Engineer: This site offers flat strands studded with aromatic and polar side chains, bordered by a helix and charged loops. How can a small binder cover the greasy parts while satisfying the polar ones? The target is an IS200/IS605 family transposase from the Microgenomates group, possibly just one domain of it.

Target sequence: MEIKHITHTAYDITYHFTFIPKYRKRKLVGNIKKRLDGMIRFCAQINNFEIVELNIQPDHIHLLLGAKPTYSPSRIMQLIKGGTSKKLRELFPSLEEAVWANSFWSEGYFVGTVGHRNLSSVIKYVQDQ

Starting minibinder: MTLKEFLDEFEKKAKKYLEKKAKKNNMSPKMKIEYEDGKLKNATLEVELVGDDVVVEFEPIEGNADLEEIIFIFNLAFEEMKAILQ

Structure prediction before any mutation:
């Protein structure tokens, strides 16, 4: 039996990721933002990650994500960046000139772990961005 | 501004904040920023609160991020760290 609303499992680690498009281009808007939101959520679903919160800004993303300890932060980012980059190129071919380095995303990212005590305040912080 | 200039300024700002925060919360912050040949090699910031489990880690930015991307990510990370540690 699966719960239909977002839950935090007792064994998962909650990460706060922040990442940006290559060259900090302000292109995460409109249809791109809408499709990207769905792609990130789908990637999380197929890998059994829990999206606690997702906020897409024009030039960066805040992602609160729960995952089992067996997934490293770098692996999680690889799955999300790789999957979304490939699909975005297919859906929005006009982006090809804007993403010349073979990559939609910058290679860098921020990750921090979020303890149970801080989770509510970090959720609100991400929502208010 | 150069990468070195930015990282030096960022290190001073982050260290001052963490030292002030550490005194109020009995924390033992550690910060390490490394670069090589004008590229960021490693940036790690670890904070442990006494009696609480709060860990903030900045993962290294891999070598091809340009200066503008590095500046943006580090400034965002500092604001995120403050939100986590408040």
């Amino acid at each position: 039996m699966e719960i239909k609303h977002i839950t935090h499992t007792a064994y998962d680690i909650t990460y706060h990721f922040t990442f940006i498009p290559k060259y900090r281009k302000r292109k995460l808007v409109g249809n791109i933002k809408k499709r990207l939101d769905g792609m990130i959520r789908f990637c999380a679903q197929i890998n059994n990650f829990e999206i606690v919160e997702l906020n897409i800004q024009p030039d960066h993303i805040h992602l609160l994500l729960g995952a089992k300890p067996t997934y490293s932060p770098s692996r999680i980012m690889q799955l999300i960046k790789g999957g979304t980059s490939k699909k975005l190129r297919e859906l929005f071919p006009s982006l090809e000139e804007a993403v010349w380095a073979n990559s939609f995303w910058s290679e860098g990212y921020f990750v921090g772990t979020v303890g149970h005590r801080n989770l509510s305040s970090v959720i609100k912080y991400v929502q208010d961005q | 501004m150069t990468l070195k200039e930015f990282l030096d300024e960022f290190e001073k700002k982050a260290k001052k904040y963490l030292e002030k925060k550490a005194k109020k919360n009995n924390m033992s912050p550690k910060m390490k920023i490394e670069y090589e040949d004008g590229k960021l090699k490693n940036a790690t910031l670890e904070v442990e609160l006494v009696g609480d489990d709060v860990v903030v880690e900045f993962e290294p930015i891999e070598g091809n991020a340009d200066l503008e991307e590095i500046i943006f990510i580090f400034n965002l990370a500092f604001e995120e760290m403050k939100a986590i540690l408040q």

Analyst: The binder starts with its second helix across the target's I20, F110 and Y125, and its third strand alongside. Every structure and outcome here is a computed prediction, and none is an assay measurement.

Engineer: I'm thinking about E to L at binder position 57. Worth it?

Analyst: Not for binding; no change is expected. The strand glutamate only grazes the target's F110 and V111, and leucine does little more, also brushing G112. The substitution is left out.

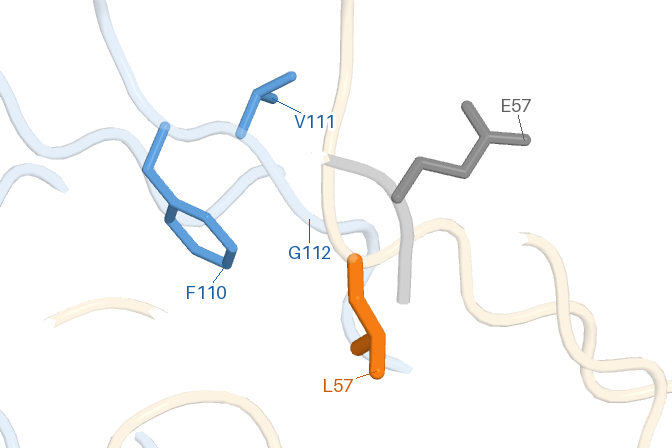
E to L at position 57 beside the target's F110, V111 and G112, with the old side chain gray, the new one orange and target residues blue. Each close-up shows one of several predicted models, with close polar atoms joined by dashes; a bond that most other predictions lack is treated as absent in the text.

Engineer: Label E to F at position 62 plus E to D at 80 as gain, loss or neutral.

Analyst: A predicted gain, and this becomes the working design. On the helix, the shorter D80 trades hydrogen bonds to the target's H16 and H62 for one to T18, keeping the bond to Y125. Neither residue at strand position 62 holds the target steadily. I cannot divide the credit between them.

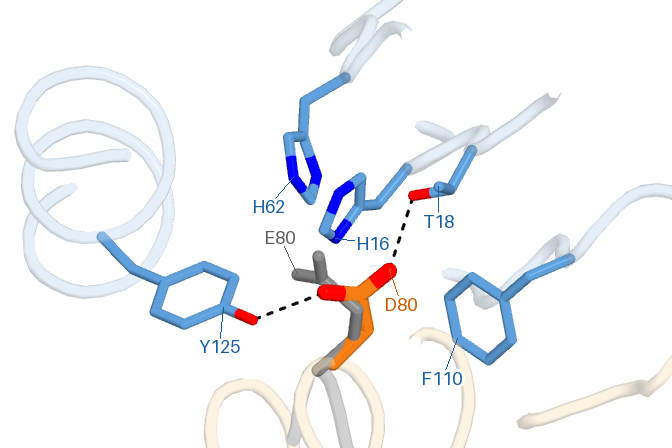
E to D at position 80 among the target's H16, T18, H62, F110 and Y125.

Engineer: True or false: E to I at position 57, E to F at 69 and E to I at 79 strengthen binding.

Analyst: False; predicted binding gets far weaker, and the binder has no reliable placement. E57 and E79 hardly engage the target, whereas helix residue E69 pairs with its K22 and hydrogen-bonds to its Y23 backbone. Phenylalanine can do neither, which makes it a suspect.

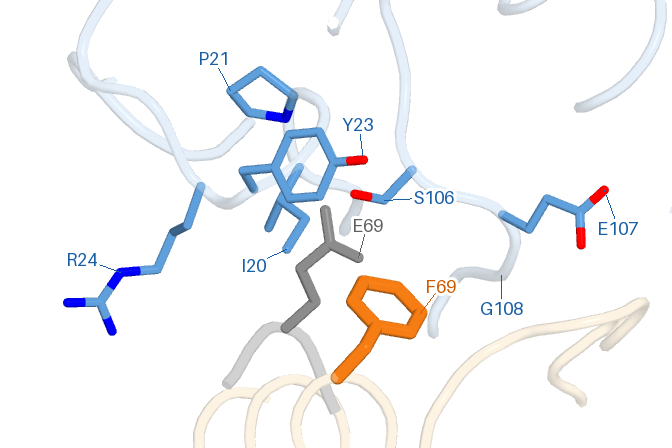
E to F at position 69 near the target's I20, Y23, R24 and S106.

Engineer: Judge V to H at position 54, E to Y at 57 and A to L at 83: does binding drop?

Analyst: Yes, it is predicted to drop. Loop residue H54 now bonds to the target's G115 backbone, Y57 reaches its P73 and V111, and helix residue L83 adds its V122. However, the binder's D80 and I84 lose contact surface with target Y125 and V114 respectively. The added bulk may unseat the helix end.

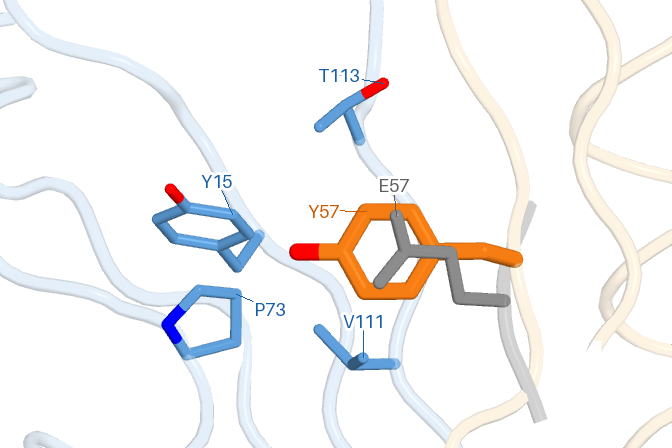
E to Y at position 57 beside the target's Y15, P73, V111 and T113.

Engineer: Would V to E at position 56, E to Y at 68 and F to Y at 72 be worth it?

Analyst: Probably not; binding is predicted to fall steeply, with no trustworthy arrangement of the complex. Strand residue V56 normally meets the target's F110. On the helix, E68 pairs with target R24, and F72 nestles against target I20, R24, D59 and H60. All are altered, so the cause is unresolved.

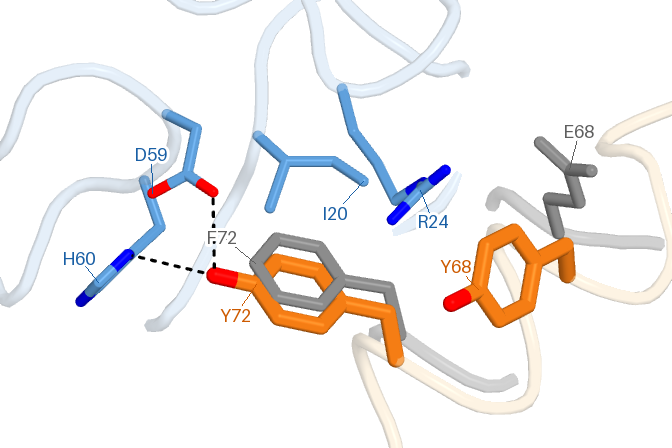
F to Y at position 72 and E to Y at 68 near the target's I20, R24, D59 and H60.

Engineer: Gain, loss or neutral for E to D at position 68?

Analyst: Neutral in the prediction. The shorter acid loses the salt bridge to the target's R24, so that bridge appears dispensable here. The working design keeps E68.

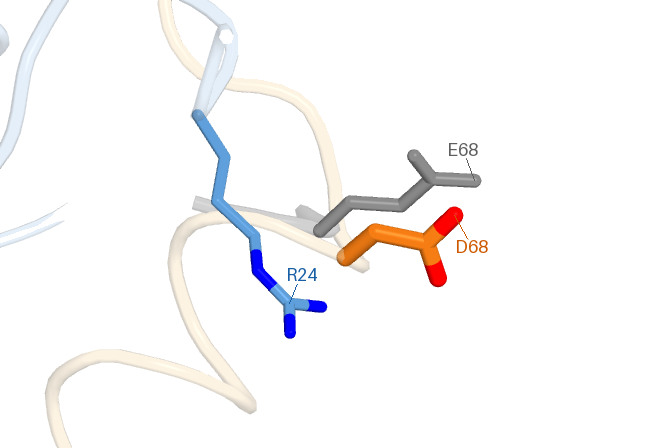
E to D at position 68 beside the target's R24.

Engineer: True or false: I to L at position 61 with E to F at 69 strengthens binding.

Analyst: False; computed binding gets weaker. Strand position 61 stays marginal. F69 lies against the target's I20, Y23 and S106 but gives up the K22 salt bridge and the bond to the Y23 backbone. This loop probably prefers a polar partner, though the substitution is not isolated.

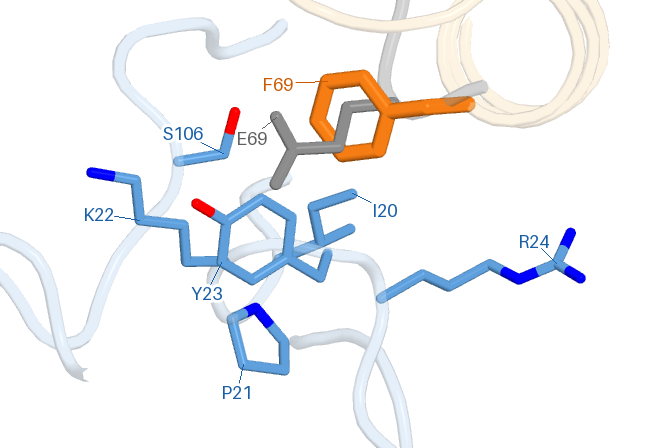
E to F at position 69 by the target's I20, K22, Y23 and S106.

Engineer: Judge V to H at position 55, I to V at 73 and A to L at 83: does binding drop?

Analyst: Yes, a drop is predicted. H55 pairs its backbone with the target's T113, and helix residue V73 exchanges target T18 and Y109 for I20. L83 again reaches target V122 while the binder's D80 and I84 lose the same contacts as before, hinting at crowding around 83.

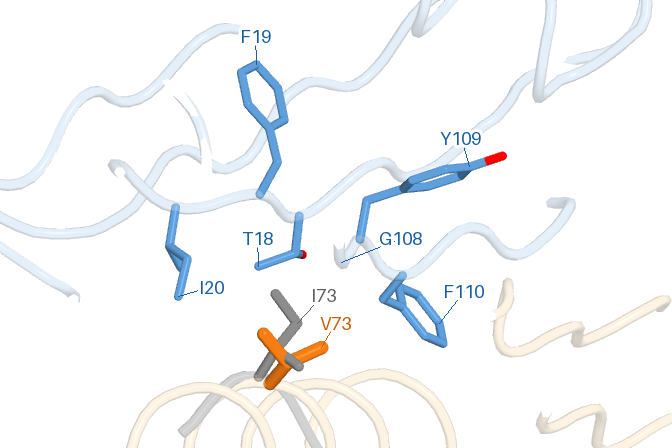
I to V at position 73 near the target's T18, I20, Y109 and F110.

Engineer: I'm considering E to W at position 59, I to V at 73 and D to H at 80. Worth it?

Analyst: Not for binding; no change is expected. Strand residue W59 pairs its backbone with the target's Y109, V73 touches target I20, Y109 and F110, and H80 bonds to target H16 instead of T18 and Y125. The binder's I84 loses several contacts, so gains and losses may cancel.

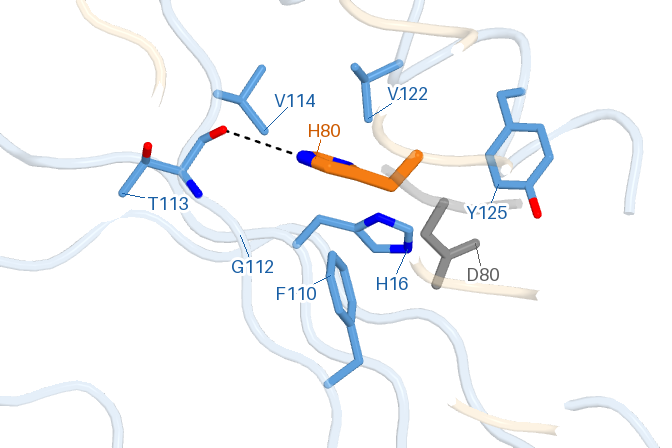
D to H at position 80 near the target's H16, F110 and Y125.

Engineer: How would you label E to D at position 68 with I to A at 73?

Analyst: Predicted neutral. D68 lets go of the target's R24, and A73 no longer reaches its T18 or Y109. The large side chain at 73 seems unnecessary, but the working design stays as it is.

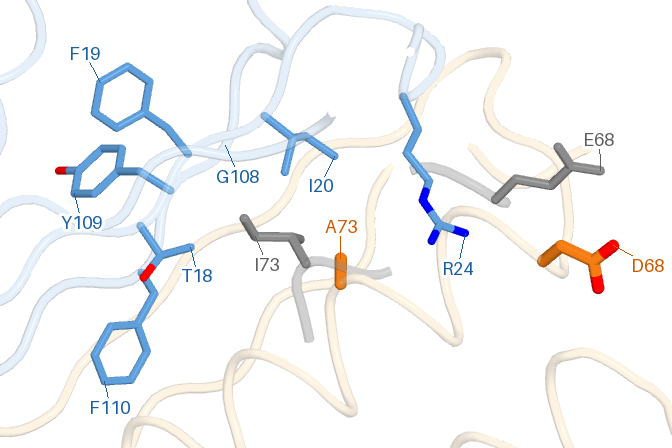
I to A at position 73 and E to D at 68 near the target's T18, I20, R24 and Y109.

Engineer: True or false: D to P at position 80 strengthens binding.

Analyst: False; modelled binding gets weaker. Proline still touches the target's H16 and Y125 but loses F110 and the hydrogen bonds to T18 and Y125. Lacking a backbone NH, it may also distort the helix, and the binder's I84 does slip off target F110 and G112.

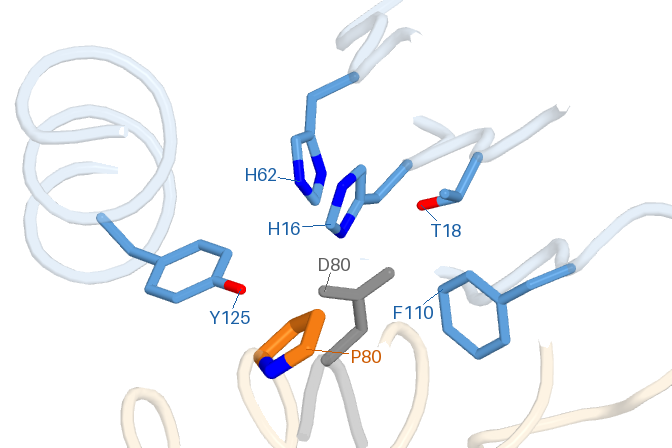
D to P at position 80 among the target's H16, T18, H62, F110 and Y125.

Engineer: Judge G to V at position 63: does binding drop?

Analyst: No, it holds steady in the prediction. Glycine skims the target's E107, while valine makes a backbone hydrogen bond to it, and the binder's F62 reaches target G108. These additions bring no evident benefit, so glycine stays.

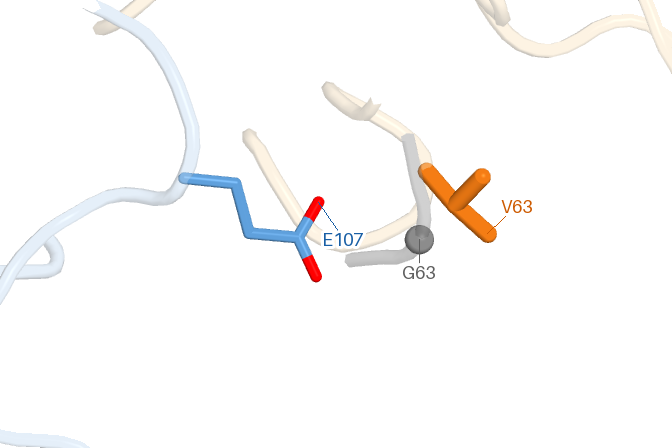
G to V at position 63 beside the target's E107.

Engineer: Is V to A at position 55 worth it?

Analyst: Not for binding; no change is expected. Both residues hold the target's T113 through the backbone, which probably explains why trimming the side chain matters little.

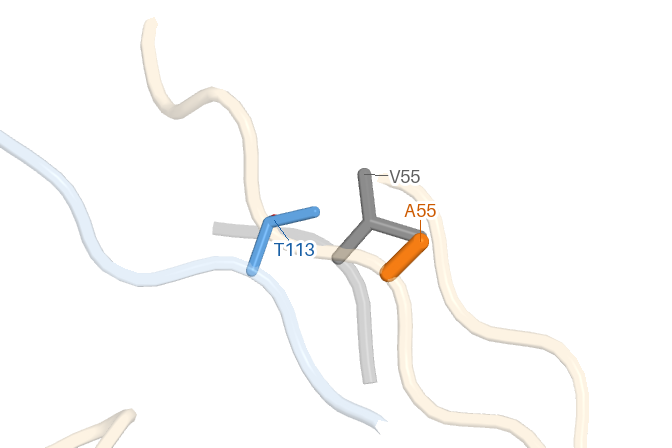
V to A at position 55 beside the target's T113.

Engineer: Label P to L at position 60 as gain, loss or neutral.

Analyst: Gain, by prediction, and it joins the working design. Proline makes no lasting contact, whereas leucine rests against the target's G108. It also restores a backbone NH and likely suits a strand better.

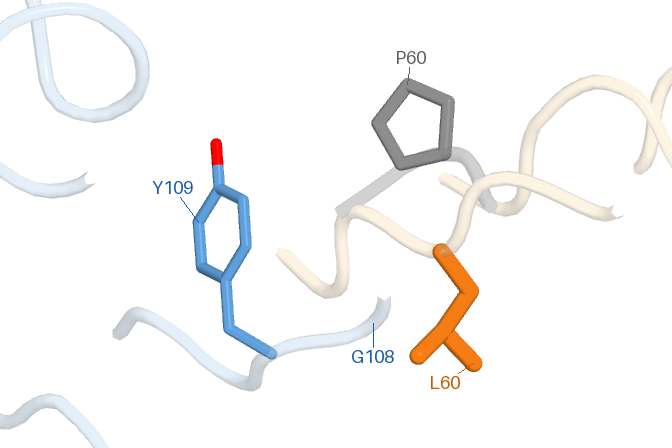
P to L at position 60 near the target's G108 and Y109.

Engineer: True or false: I to V at position 61, G to K at 63 and I to A at 73 strengthen binding.

Analyst: True, predicted binding improves greatly, and all three enter the working design. Position 61 moves from touching the target's E107 to backbone pairing with its Y109, and K63 now pairs with the E107 backbone. The binder's F62 settles against target I20, S106 and G108, while A73 withdraws from the target. The strand appears to slide into a new register, perhaps using room freed at 73, though no substitution can take sole credit.

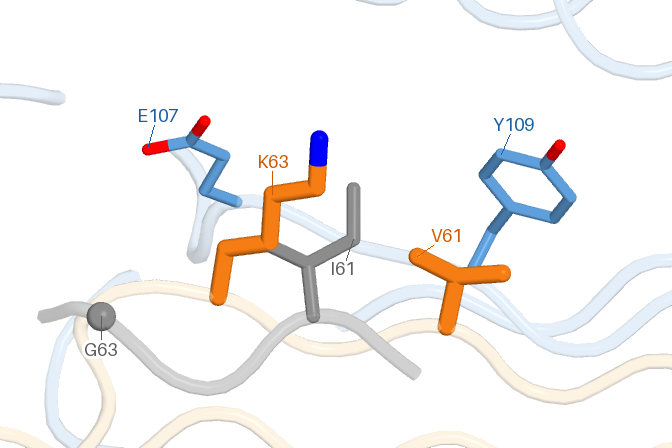
I to V at position 61 and G to K at 63 by the target's E107 and Y109, with the old binder laid onto the new pose.

Engineer: Judge F to Y at position 72: does binding drop?

Analyst: Yes, the computed binding drops. Tyrosine keeps the target's I20, R24 and H60 as neighbors and adds a hydrogen bond to H60. But the binder's E68 loses its bridge to target R24, and E69 leaves target I20. Accommodating the hydroxyl may cost more than its bond returns.

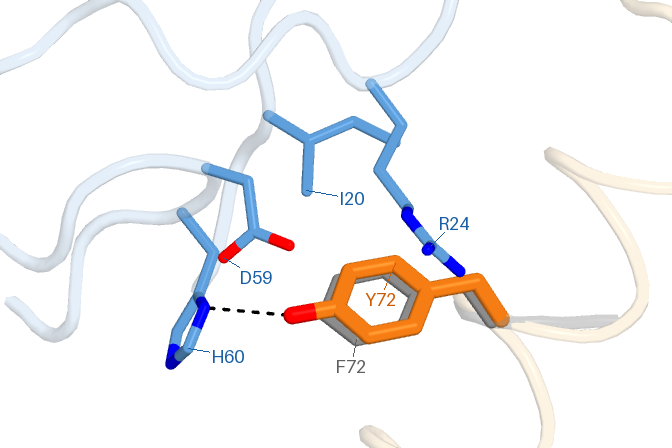
F to Y at position 72 among the target's I20, R24, D59 and H60.

Engineer: What about E to D at position 68 with A to W at 83? Worth it?

Analyst: Probably not; binding is predicted to fall sharply. D68 retains the salt bridge to the target's R24, and W83 touches its Y125 as alanine does, while the binder's I84 loses target G112. Those contacts hardly explain so large a loss. With D68 neutral in an earlier design, I suspect the tryptophan's bulk.

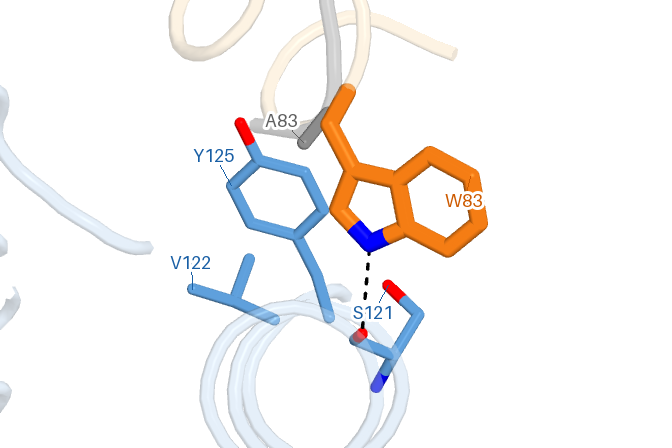
A to W at position 83 near the target's S121, V122 and Y125.

Engineer: Give E to K at position 59 a label: gain, loss or neutral?

Analyst: Neutral, as modelled. Either residue pairs with the target's V111 through the backbone, so side-chain charge seems unimportant. E59 stays.

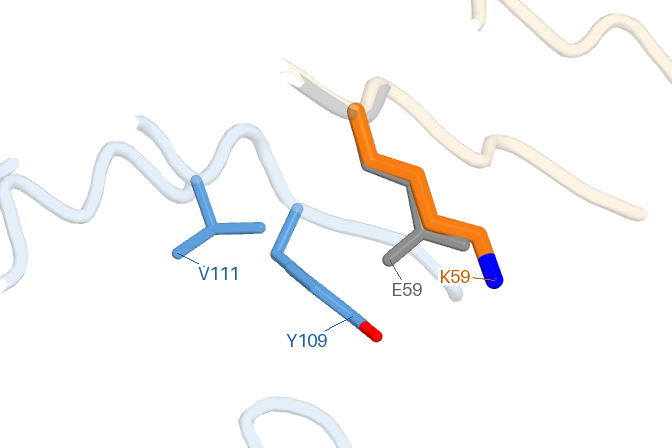
E to K at position 59 beside the target's Y109 and V111.

Engineer: True or false: E to Y at position 79 strengthens binding.

Analyst: False; predicted binding is essentially unchanged. Both side chains only skirt the target's Y125 from the helix, so the ring finds little to cover. E79 stays.

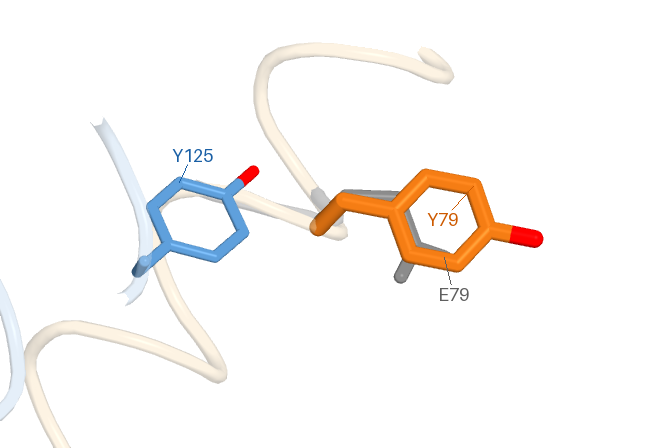
E to Y at position 79 beside the target's Y125.

Engineer: Which design comes out best overall?

Analyst: The working design carrying L60, V61, F62, K63, A73 and D80. It is predicted to bind far better than the start, with a confidently modelled interface.

Final sequence: MTLKEFLDEFEKKAKKYLEKKAKKNNMSPKMKIEYEDGKLKNATLEVELVGDDVVVEFELVFKNADLEEIIFAFNLAFEDMKAILQ

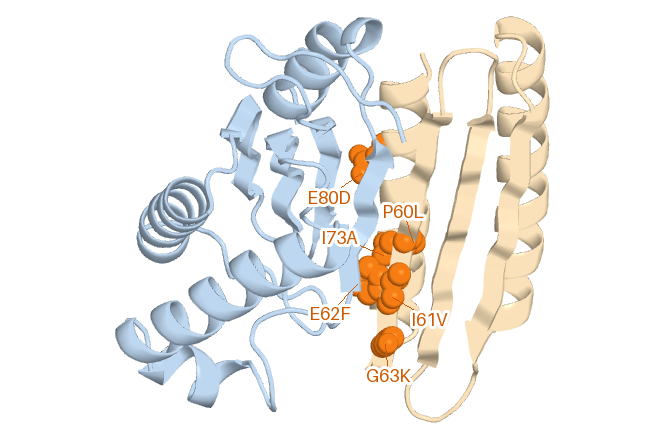
The whole final complex, with the target pale blue, the binder pale orange and side chains that differ from the start as orange spheres.

Engineer: So what does this target want from a binder?

Analyst: The predictions favor a strand that extends the target's sheet, with binder positions 57, 59, 61 and 63 pairing backbones with target T113, V111, Y109 and E107. Between them, hydrophobic F58 and L60 cover target F110, and F62 meets target I20.

On the binder's helix, they favor glutamate at 69 for the target's Y23 loop, phenylalanine at 72 against target I20, R24 and H60, and a hydrogen-bonding residue at 80 near target H16 and Y125. Nonpolar L76, A77, M81 and I84 complete that face, with alanine at 73 and 83. Binder positions 59, 68 and 79 tolerate some variation. The predictions disfavor proline at 60 or 80 and tyrosine at 72 and, on evidence from combined substitutions only, phenylalanine at 69 and bulk at 83.